# Antibody variants against a MerR family transcriptional regulator

The target is a bacterial MerR family transcriptional regulator.

Target sequence: MANTHKGKPLFMISVVSEMLDIHPQTLRLYEREGLIVPSRTEGNTRLYSEEDIERLRTILSLTRDLGVNLAGVEVILSMRDKMEQMQRVMMEMMNYIQSHMAREAENAKTNSGSSLVRASKGDLVKAED

Starting antibody Fv, with VH and VL each numbered sequentially: VH: EVQLVQSGAEVKKPGESLKISCKGSGYTFQLSDIGWVRQMPGKGLEWMGIIEPGLGLTRYSPSFQGQVTISADKSITTAYLQWSSLKASDTAMYYCARNAKRILFAYWGQGTLVTVSS VL: DIVMTQTPLSSPVTLGQPASISCRSSQSLLTSAGMTSLSWLQQRPGQPPRLLIYDVSKRLSGVPDRFSGSGAGTDFTLKISRVEAEDVGVYYCMQAKEDTGTFGGGTKVEIK

Here is the predicted structure of the unmutated complex.
Amino acid sequence: MANTHKGKPLFMISVVSEMLDIHPQTLRLYEREGLIVPSRTEGNTRLYSEEDIERLRTILSLTRDLGVNLAGVEVILSMRDKMEQMQRVMMEMMNYIQSHMAREAENAKTNSGSSLVRASKGDLVKAED
Amino acid sequence: EVQLVQSGAEVKKPGESLKISCKGSGYTFQLSDIGWVRQMPGKGLEWMGIIEPGLGLTRYSPSFQGQVTISADKSITTAYLQWSSLKASDTAMYYCARNAKRILFAYWGQGTLVTVSS
Amino acid sequence: DIVMTQTPLSSPVTLGQPASISCRSSQSLLTSAGMTSLSWLQQRPGQPPRLLIYDVSKRLSGVPDRFSGSGAGTDFTLKISRVEAEDVGVYYCMQAKEDTGTFGGGTKVEIK
Repeated sequence: MANTHKGKPLFMISVVSEMLDIHPQTLRLYEREGLIVPSRTEGNTRLYSEEDIERLRTILSLTRDLGVNLAGVEVILSMRDKMEQMQRVMMEMMNYIQSHMAREAENAKTNSGSSLVRASKGDLVKAED
Repeated sequence: EVQLVQSGAEVKKPGESLKISCKGSGYTFQLSDIGWVRQMPGKGLEWMGIIEPGLGLTRYSPSFQGQVTISADKSITTAYLQWSSLKASDTAMYYCARNAKRILFAYWGQGTLVTVSS
Repeated sequence: DIVMTQTPLSSPVTLGQPASISCRSSQSLLTSAGMTSLSWLQQRPGQPPRLLIYDVSKRLSGVPDRFSGSGAGTDFTLKISRVEAEDVGVYYCMQAKEDTGTFGGGTKVEIK
């Protein structure tokens, strides 16, 4: 398997060709240029993810609607890839910060919860049984 | 309605350069790959290469890689086949053909006869 | 490259009779995605090639019903159910499996 599956739908080249109304040879040219890198099955069948299809829609929009040349398409796609990477790093940092804050809140609760137990009915909790 | 009109016949000498053209009309030029096909006198068809004209992406058959250059100018909806130095063995009829959506080589130009002789 | 071998090289046919043209590839044209890119072209005398059949058996719009394509894997056939005078010419198979494609050597159909 060339790429791991990420739980997203995967489409064969024939389906993508029909969806985007372009010939499979065009999709192969894009792949050869590195504009798109579909995953491969163990049988070497190309499978396109939803992200791959959106990337292809972007390429087609830039060429068809805006007349952008190859250099421009490569720059735009590279900038989008970098922005997505930065977003992922930010999300990882936010998750780390949230985890740290959760641990700090848990530590503060543990340290102070003991001293308040006598005043409460026990946060020992209501026994709902 | 859809037309591929190729440039006229050429008579050249060995060593000369040549660029022949294939102008498309009646469709969106960027949406259809264009291929070039050689037919030597009295012989069959040979696939030379193909271009996606929106981005100028090319692929050549192995026997033609490095022998010719395929290009396109989307502002005038024209594809080109070019030699830097012609040989007598380049004497042939040259066709352009385009895809129709998902149909390979659905439409063909009228052909350009290239004659290379001393 | 995938070599495409056509037989016969020449097919003289009486008007109104059927003609059958064979095309064999050096390797299977079936992709792992279940696609087979095999086409049939017609080239009438003095004219550019014309697409008749694509994807083995699908007729291009405007191609008469007397033309039919069939086959799978490495063996493919173009049939003309009743040959007419306008069917004179050279017929080529063409494959485009993965890379740039290749043509068969051609089969000349003529009226005897």

The structures and binding effects described here, however plausible, are computed predictions and have not been measured.

## VH N99H

Problem: Should the VH N99H variant bind worse than its parent, the starting design?

Solution: Yes, it is predicted to bind worse. VH Asn99, in CDR-H3, only grazes target His23. The larger histidine may fit poorly, but the variant has no reliable pose to show this.

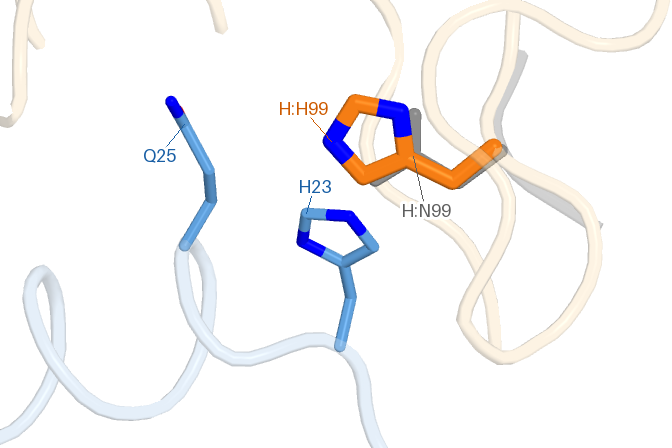
VH N99H, with the old side chain gray, the new one orange, and target His23 and Gln25 blue. In every panel, a dashed line is a polar contact in that particular model; some don't hold up in repeat predictions, and the text doesn't count them.

## VH L31N and VL G101I

Problem: How is binding affected by VH L31N with VL G101I?

Solution: Positively, by prediction, and this variant becomes the parent. Like the leucine, VH Asn31 rests against target Arg64, but its backbone adds a hydrogen bond. VH Gln30 now bonds to Arg64 too, and VL Glu98 to target Gln25. VL position 101 makes no lasting contact before or after, yet neither mutation can be credited alone.

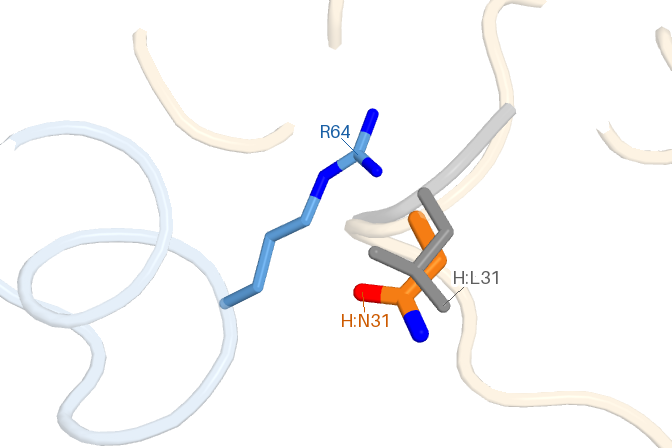
VH L31N beside target Arg64.

## VH L55V and L57R

Problem: Which way does binding move with VH L55V and L57R?

Solution: Sharply downward, as modelled. Together these CDR-H2 leucines cover target Leu29, Tyr30, Glu33, Thr63 and Leu70. The variant cannot be placed confidently, but a shorter side chain and an added charge may suit this largely nonpolar patch poorly.

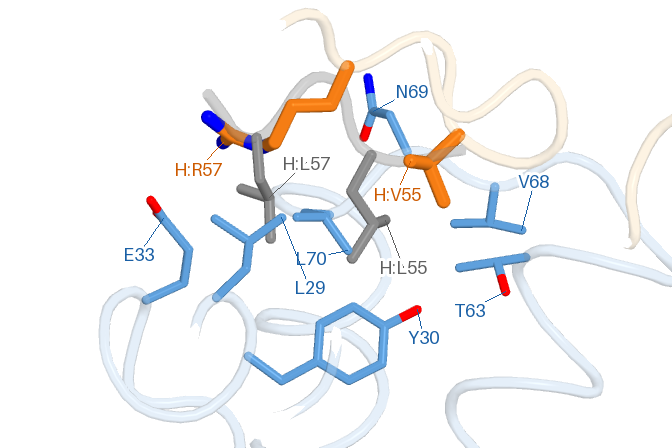
VH L55V and L57R near target Leu29, Tyr30, Glu33, Thr63 and Leu70.

## VH K101G

Problem: Does VH K101G make the antibody less effective at binding?

Solution: No, it is predicted to be more effective, and the mutation is kept. VH Lys101 forms a salt bridge with target Asp21, whereas glycine merely brushes Asp21, Ile22 and His23. However, the VH Arg102 backbone now bonds to Asp21, and VH Asp33 settles against target Thr26. Glycine's flexibility may help the loop seat itself.

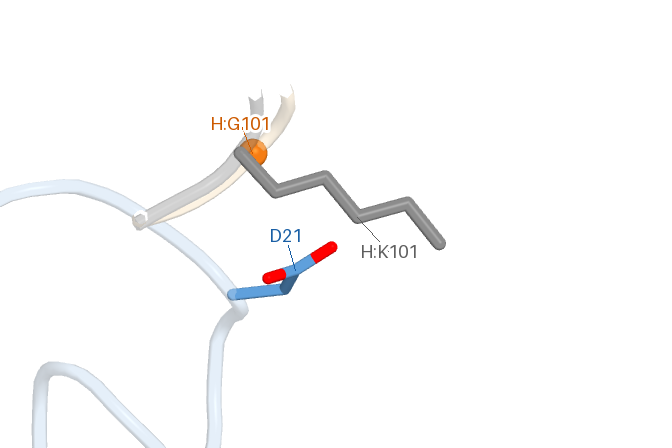
VH K101G beside target Asp21.

## VH G101Y and VL A33I

Problem: Is the variant with VH G101Y and VL A33I a tighter or looser binder than the parent?

Solution: Far looser, by prediction, with no dependable pose. In the parent, VH Gly101 skims target residues 21–23, while VL Ala33 touches target Met12 and bonds through its backbone to Ser14. Added bulk may crowd either site.

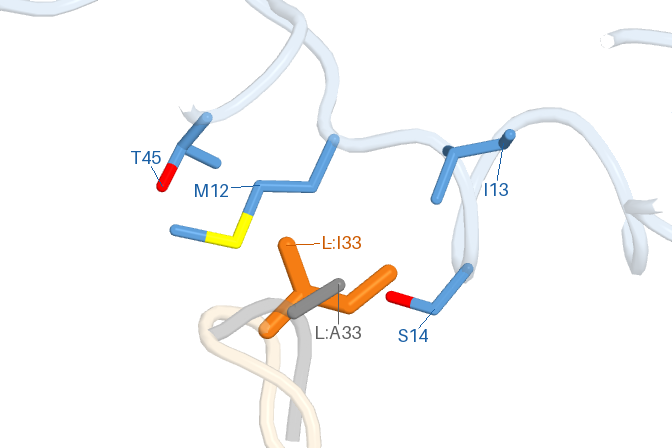
VL A33I, overlaid on the parent's pose, near target Met12, Ile13, Ser14 and Thr45.

## VL A33D and S37Y

Problem: Suppose VL A33D and S37Y are present. Is the antibody a poorer binder?

Solution: No, it is predicted to be a better one, and both carry forward. VL Asp33 retains the contact with target Met12 and hydrogen-bonds to both side chain and backbone of Ser14, natural partners for a carboxylate. VL Tyr37 lies against target Pro24, where serine only grazed His23. VL Asp99 gains a salt bridge with target Arg32, though some packing elsewhere is lost. Either mutation, or both, may be responsible.

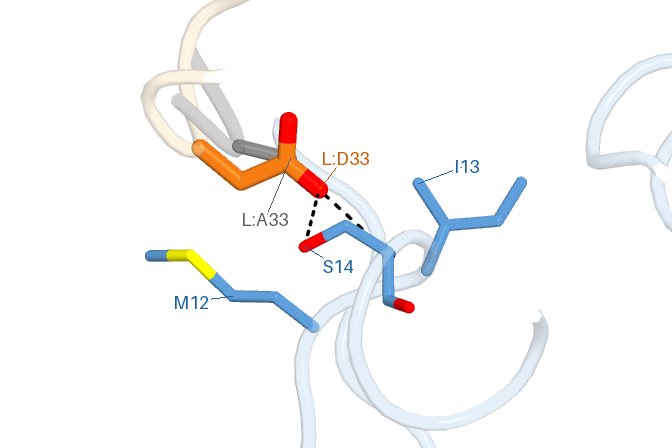
VL A33D beside target Met12, Ile13 and Ser14.

## VH L55R

Problem: Should we expect VH L55R to bind worse than the parent?

Solution: Yes, the prediction is far worse. Leucine nestles among target Tyr30, Thr63, Leu70 and Val73. Arginine hydrogen-bonds to Tyr30 but loses Thr63 and Val73. That bond probably cannot repay the cost of putting a charge in nonpolar surroundings.

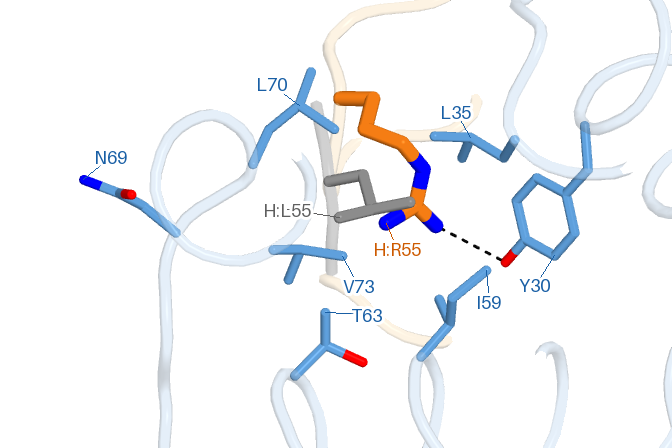
VH L55R among target Tyr30, Thr63, Leu70 and Val73.

## VH L55F and L57T

Problem: How do VH L55F and L57T affect binding?

Solution: Very negatively, as computed. VH Phe55 reaches target Leu35 and Asn69 but gives up Val73. VH Thr57 keeps target Leu29 while losing Tyr30 and Glu33. The leucine pair seems to match this surface better in shape, although the two effects cannot be separated.

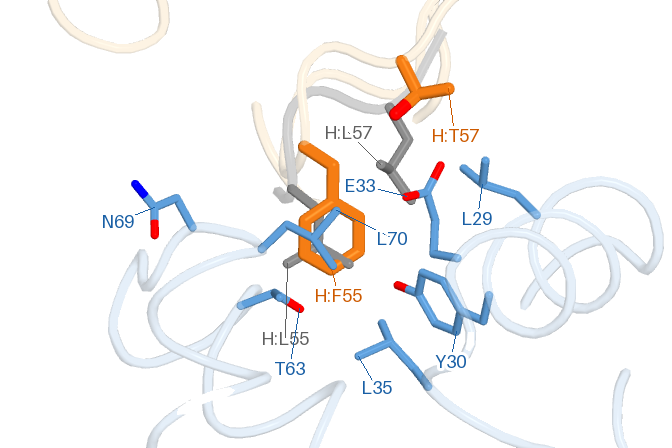
VH L55F and L57T near target Leu29, Tyr30, Leu35 and Leu70.

## VH R102E and L104T

Problem: In which direction do VH R102E and L104T move binding?

Solution: Steeply downward, by prediction. VH Arg102 lies along target Glu18, Asp21 and Ile22. Glutamate loses these contacts, plausibly repelled by the acidic pair. VH Thr104 gains a hydrogen bond to target His23, which leucine only skimmed, without rescuing the variant.

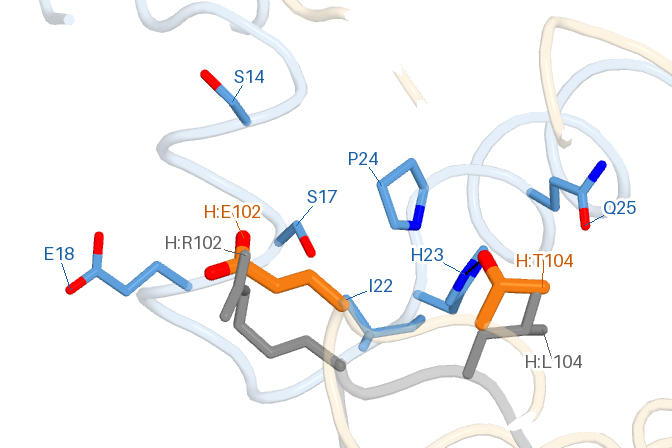
VH R102E and L104T near target Ser17, Glu18, Ile22 and His23.

## VH E52M and R102Y

Problem: Do VH E52M and R102Y render the binder less effective?

Solution: Yes, much less, as modelled. VH Tyr102 preserves arginine's contacts but lacks its charge. VH Met52 touches target Thr26, Leu29 and Tyr30 but forfeits glutamate's hydrogen bond to Tyr30. Either loss could matter.

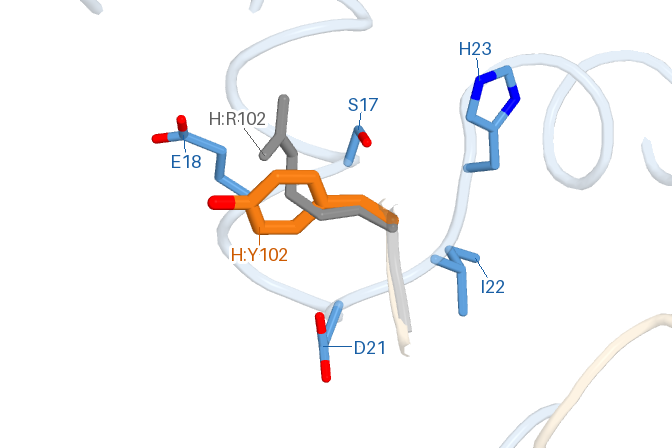
VH R102Y beside target Glu18, Asp21 and Ile22.

## VL Y37P and E98R

Problem: With VL Y37P and E98R, is binding tighter or looser?

Solution: Much looser, by prediction, and no trustworthy pose emerges. Proline removes the ring that meets target Pro24 and may distort CDR-L1. The VL Glu98 backbone bonds to target Gln25 and Arg28, so arginine there might face a like charge.

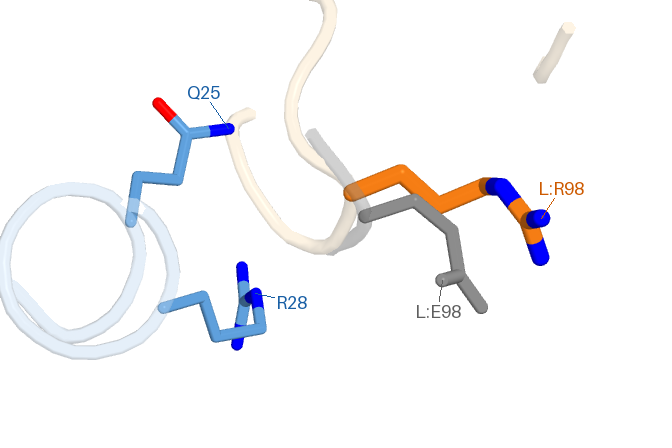
VL E98R, overlaid on the parent's pose, near target Gln25 and Arg28.

## VH R102K

Problem: Suppose we introduce VH R102K. Does binding suffer?

Solution: No, predicted binding is about as good as before, and the parent stays. Lysine keeps arginine's contacts with target Glu18, Asp21 and Ile22, adding a salt bridge to Glu18. Either long, positive side chain appears to suit this acidic patch.

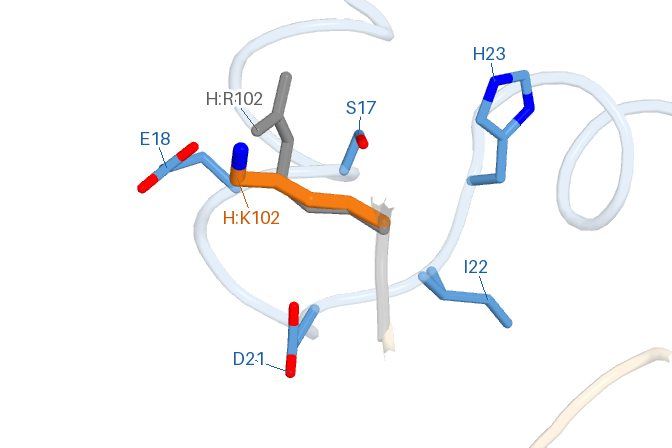
VH R102K beside target Glu18, Asp21 and Ile22.

## VH N31S and VL S32M

Problem: Should VH N31S with VL S32M bind worse than the parent?

Solution: No, about the same by prediction, and neither is adopted. VH Ser31 holds target Arg64 as asparagine does, including the backbone hydrogen bond. VL Met32 loses serine's bond to target Thr45, perhaps offset by new packing elsewhere against target His23 and Gln25.

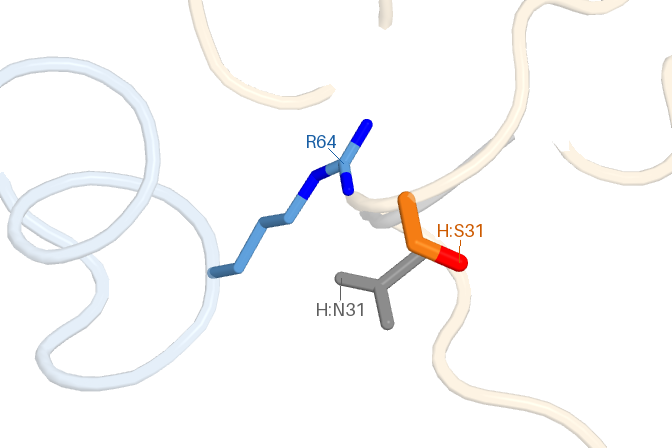
VH N31S beside target Arg64.

## VH G54A

Problem: How is binding affected by VH G54A?

Solution: Hardly at all, as computed, so glycine stays. The added methyl group meets target Thr63, which glycine only grazed. Meanwhile VH Leu55 loses target Val73 and VL Asp99 loses its bridge to target Arg32, possibly cancelling any gain.

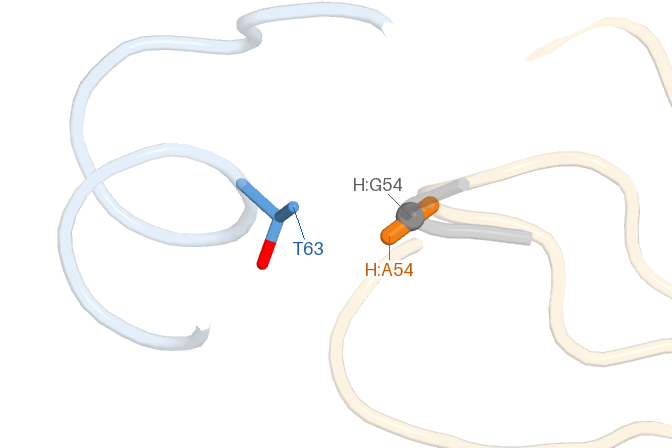
VH G54A beside target Thr63.

## VL S32H and E98L

Problem: Which way does binding go with VL S32H and E98L?

Solution: Downward, by prediction. VL His32 trades serine's hydrogen bond to target Thr45 for simple packing. VL Leu98 keeps the backbone bond to target Gln25 but loses that to Arg28. Removing a negative charge near this arginine may contribute.

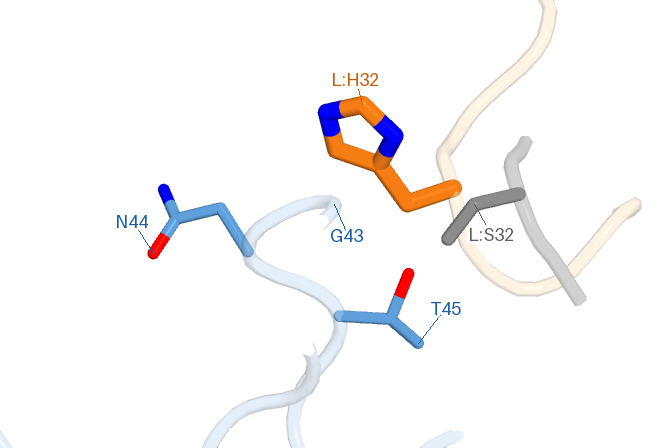
VL S32H beside target Gly43, Asn44 and Thr45.

## VH N99Q

Problem: Does VH N99Q make the binder less effective?

Solution: Yes, far less, as modelled. Glutamine presses on target His23, which asparagine scarcely reaches, and VH Arg102 loses target Ile22. These modest shifts do not explain so large a drop. Since histidine also fares worse, space here may be limited.

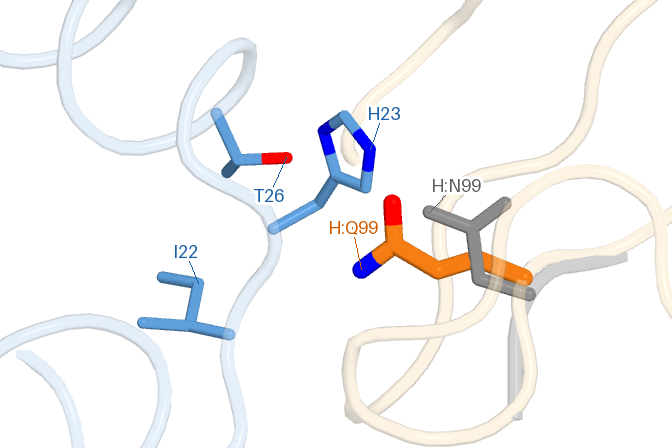
VH N99Q near target Ile22, His23 and Thr26.

## The resulting design

The best design combines VH L31N and K101G with VL A33D, S37Y and G101I. It is predicted to bind far better than the start, with moderate confidence in its interface.

Final sequence: VH: EVQLVQSGAEVKKPGESLKISCKGSGYTFQNSDIGWVRQMPGKGLEWMGIIEPGLGLTRYSPSFQGQVTISADKSITTAYLQWSSLKASDTAMYYCARNAGRILFAYWGQGTLVTVSS VL: DIVMTQTPLSSPVTLGQPASISCRSSQSLLTSDGMTYLSWLQQRPGQPPRLLIYDVSKRLSGVPDRFSGSGAGTDFTLKISRVEAEDVGVYYCMQAKEDTITFGGGTKVEIK

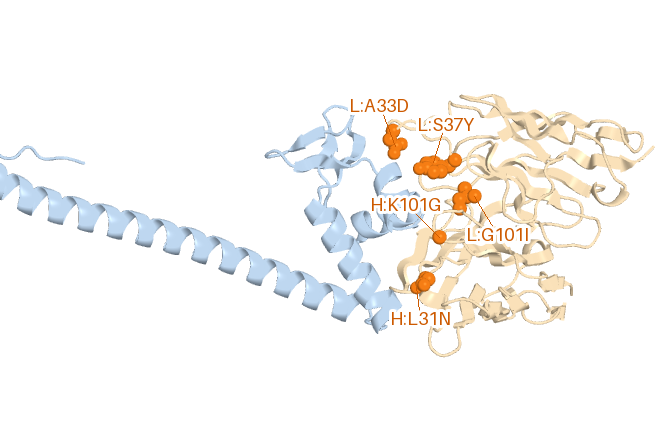
The final complex, with the target pale blue, the binder pale orange and side chains that differ from the start as orange spheres.

## What does this target want?

The predictions favor leucines at VH 55 and 57 on the nonpolar patch around target Tyr30, with VH Glu52 hydrogen-bonding to that tyrosine. Near target Glu18 and Asp21, they favor arginine or lysine at VH 102, glycine at VH 101 and compact asparagine at VH 99. At VH 31, asparagine or serine appears to serve against target Arg64.

In VL, they favor Asp33 bonding to target Ser14 together with Tyr37 against target Pro24, and acidic Glu98 and Asp99 near target Arg28 and Arg32.

They argue against arginine at VH 55 and larger residues at VH 99. Less certainly, because those mutations come in pairs, they also discourage bulk at VH 101 and charge reversal at VH 102 or VL 98.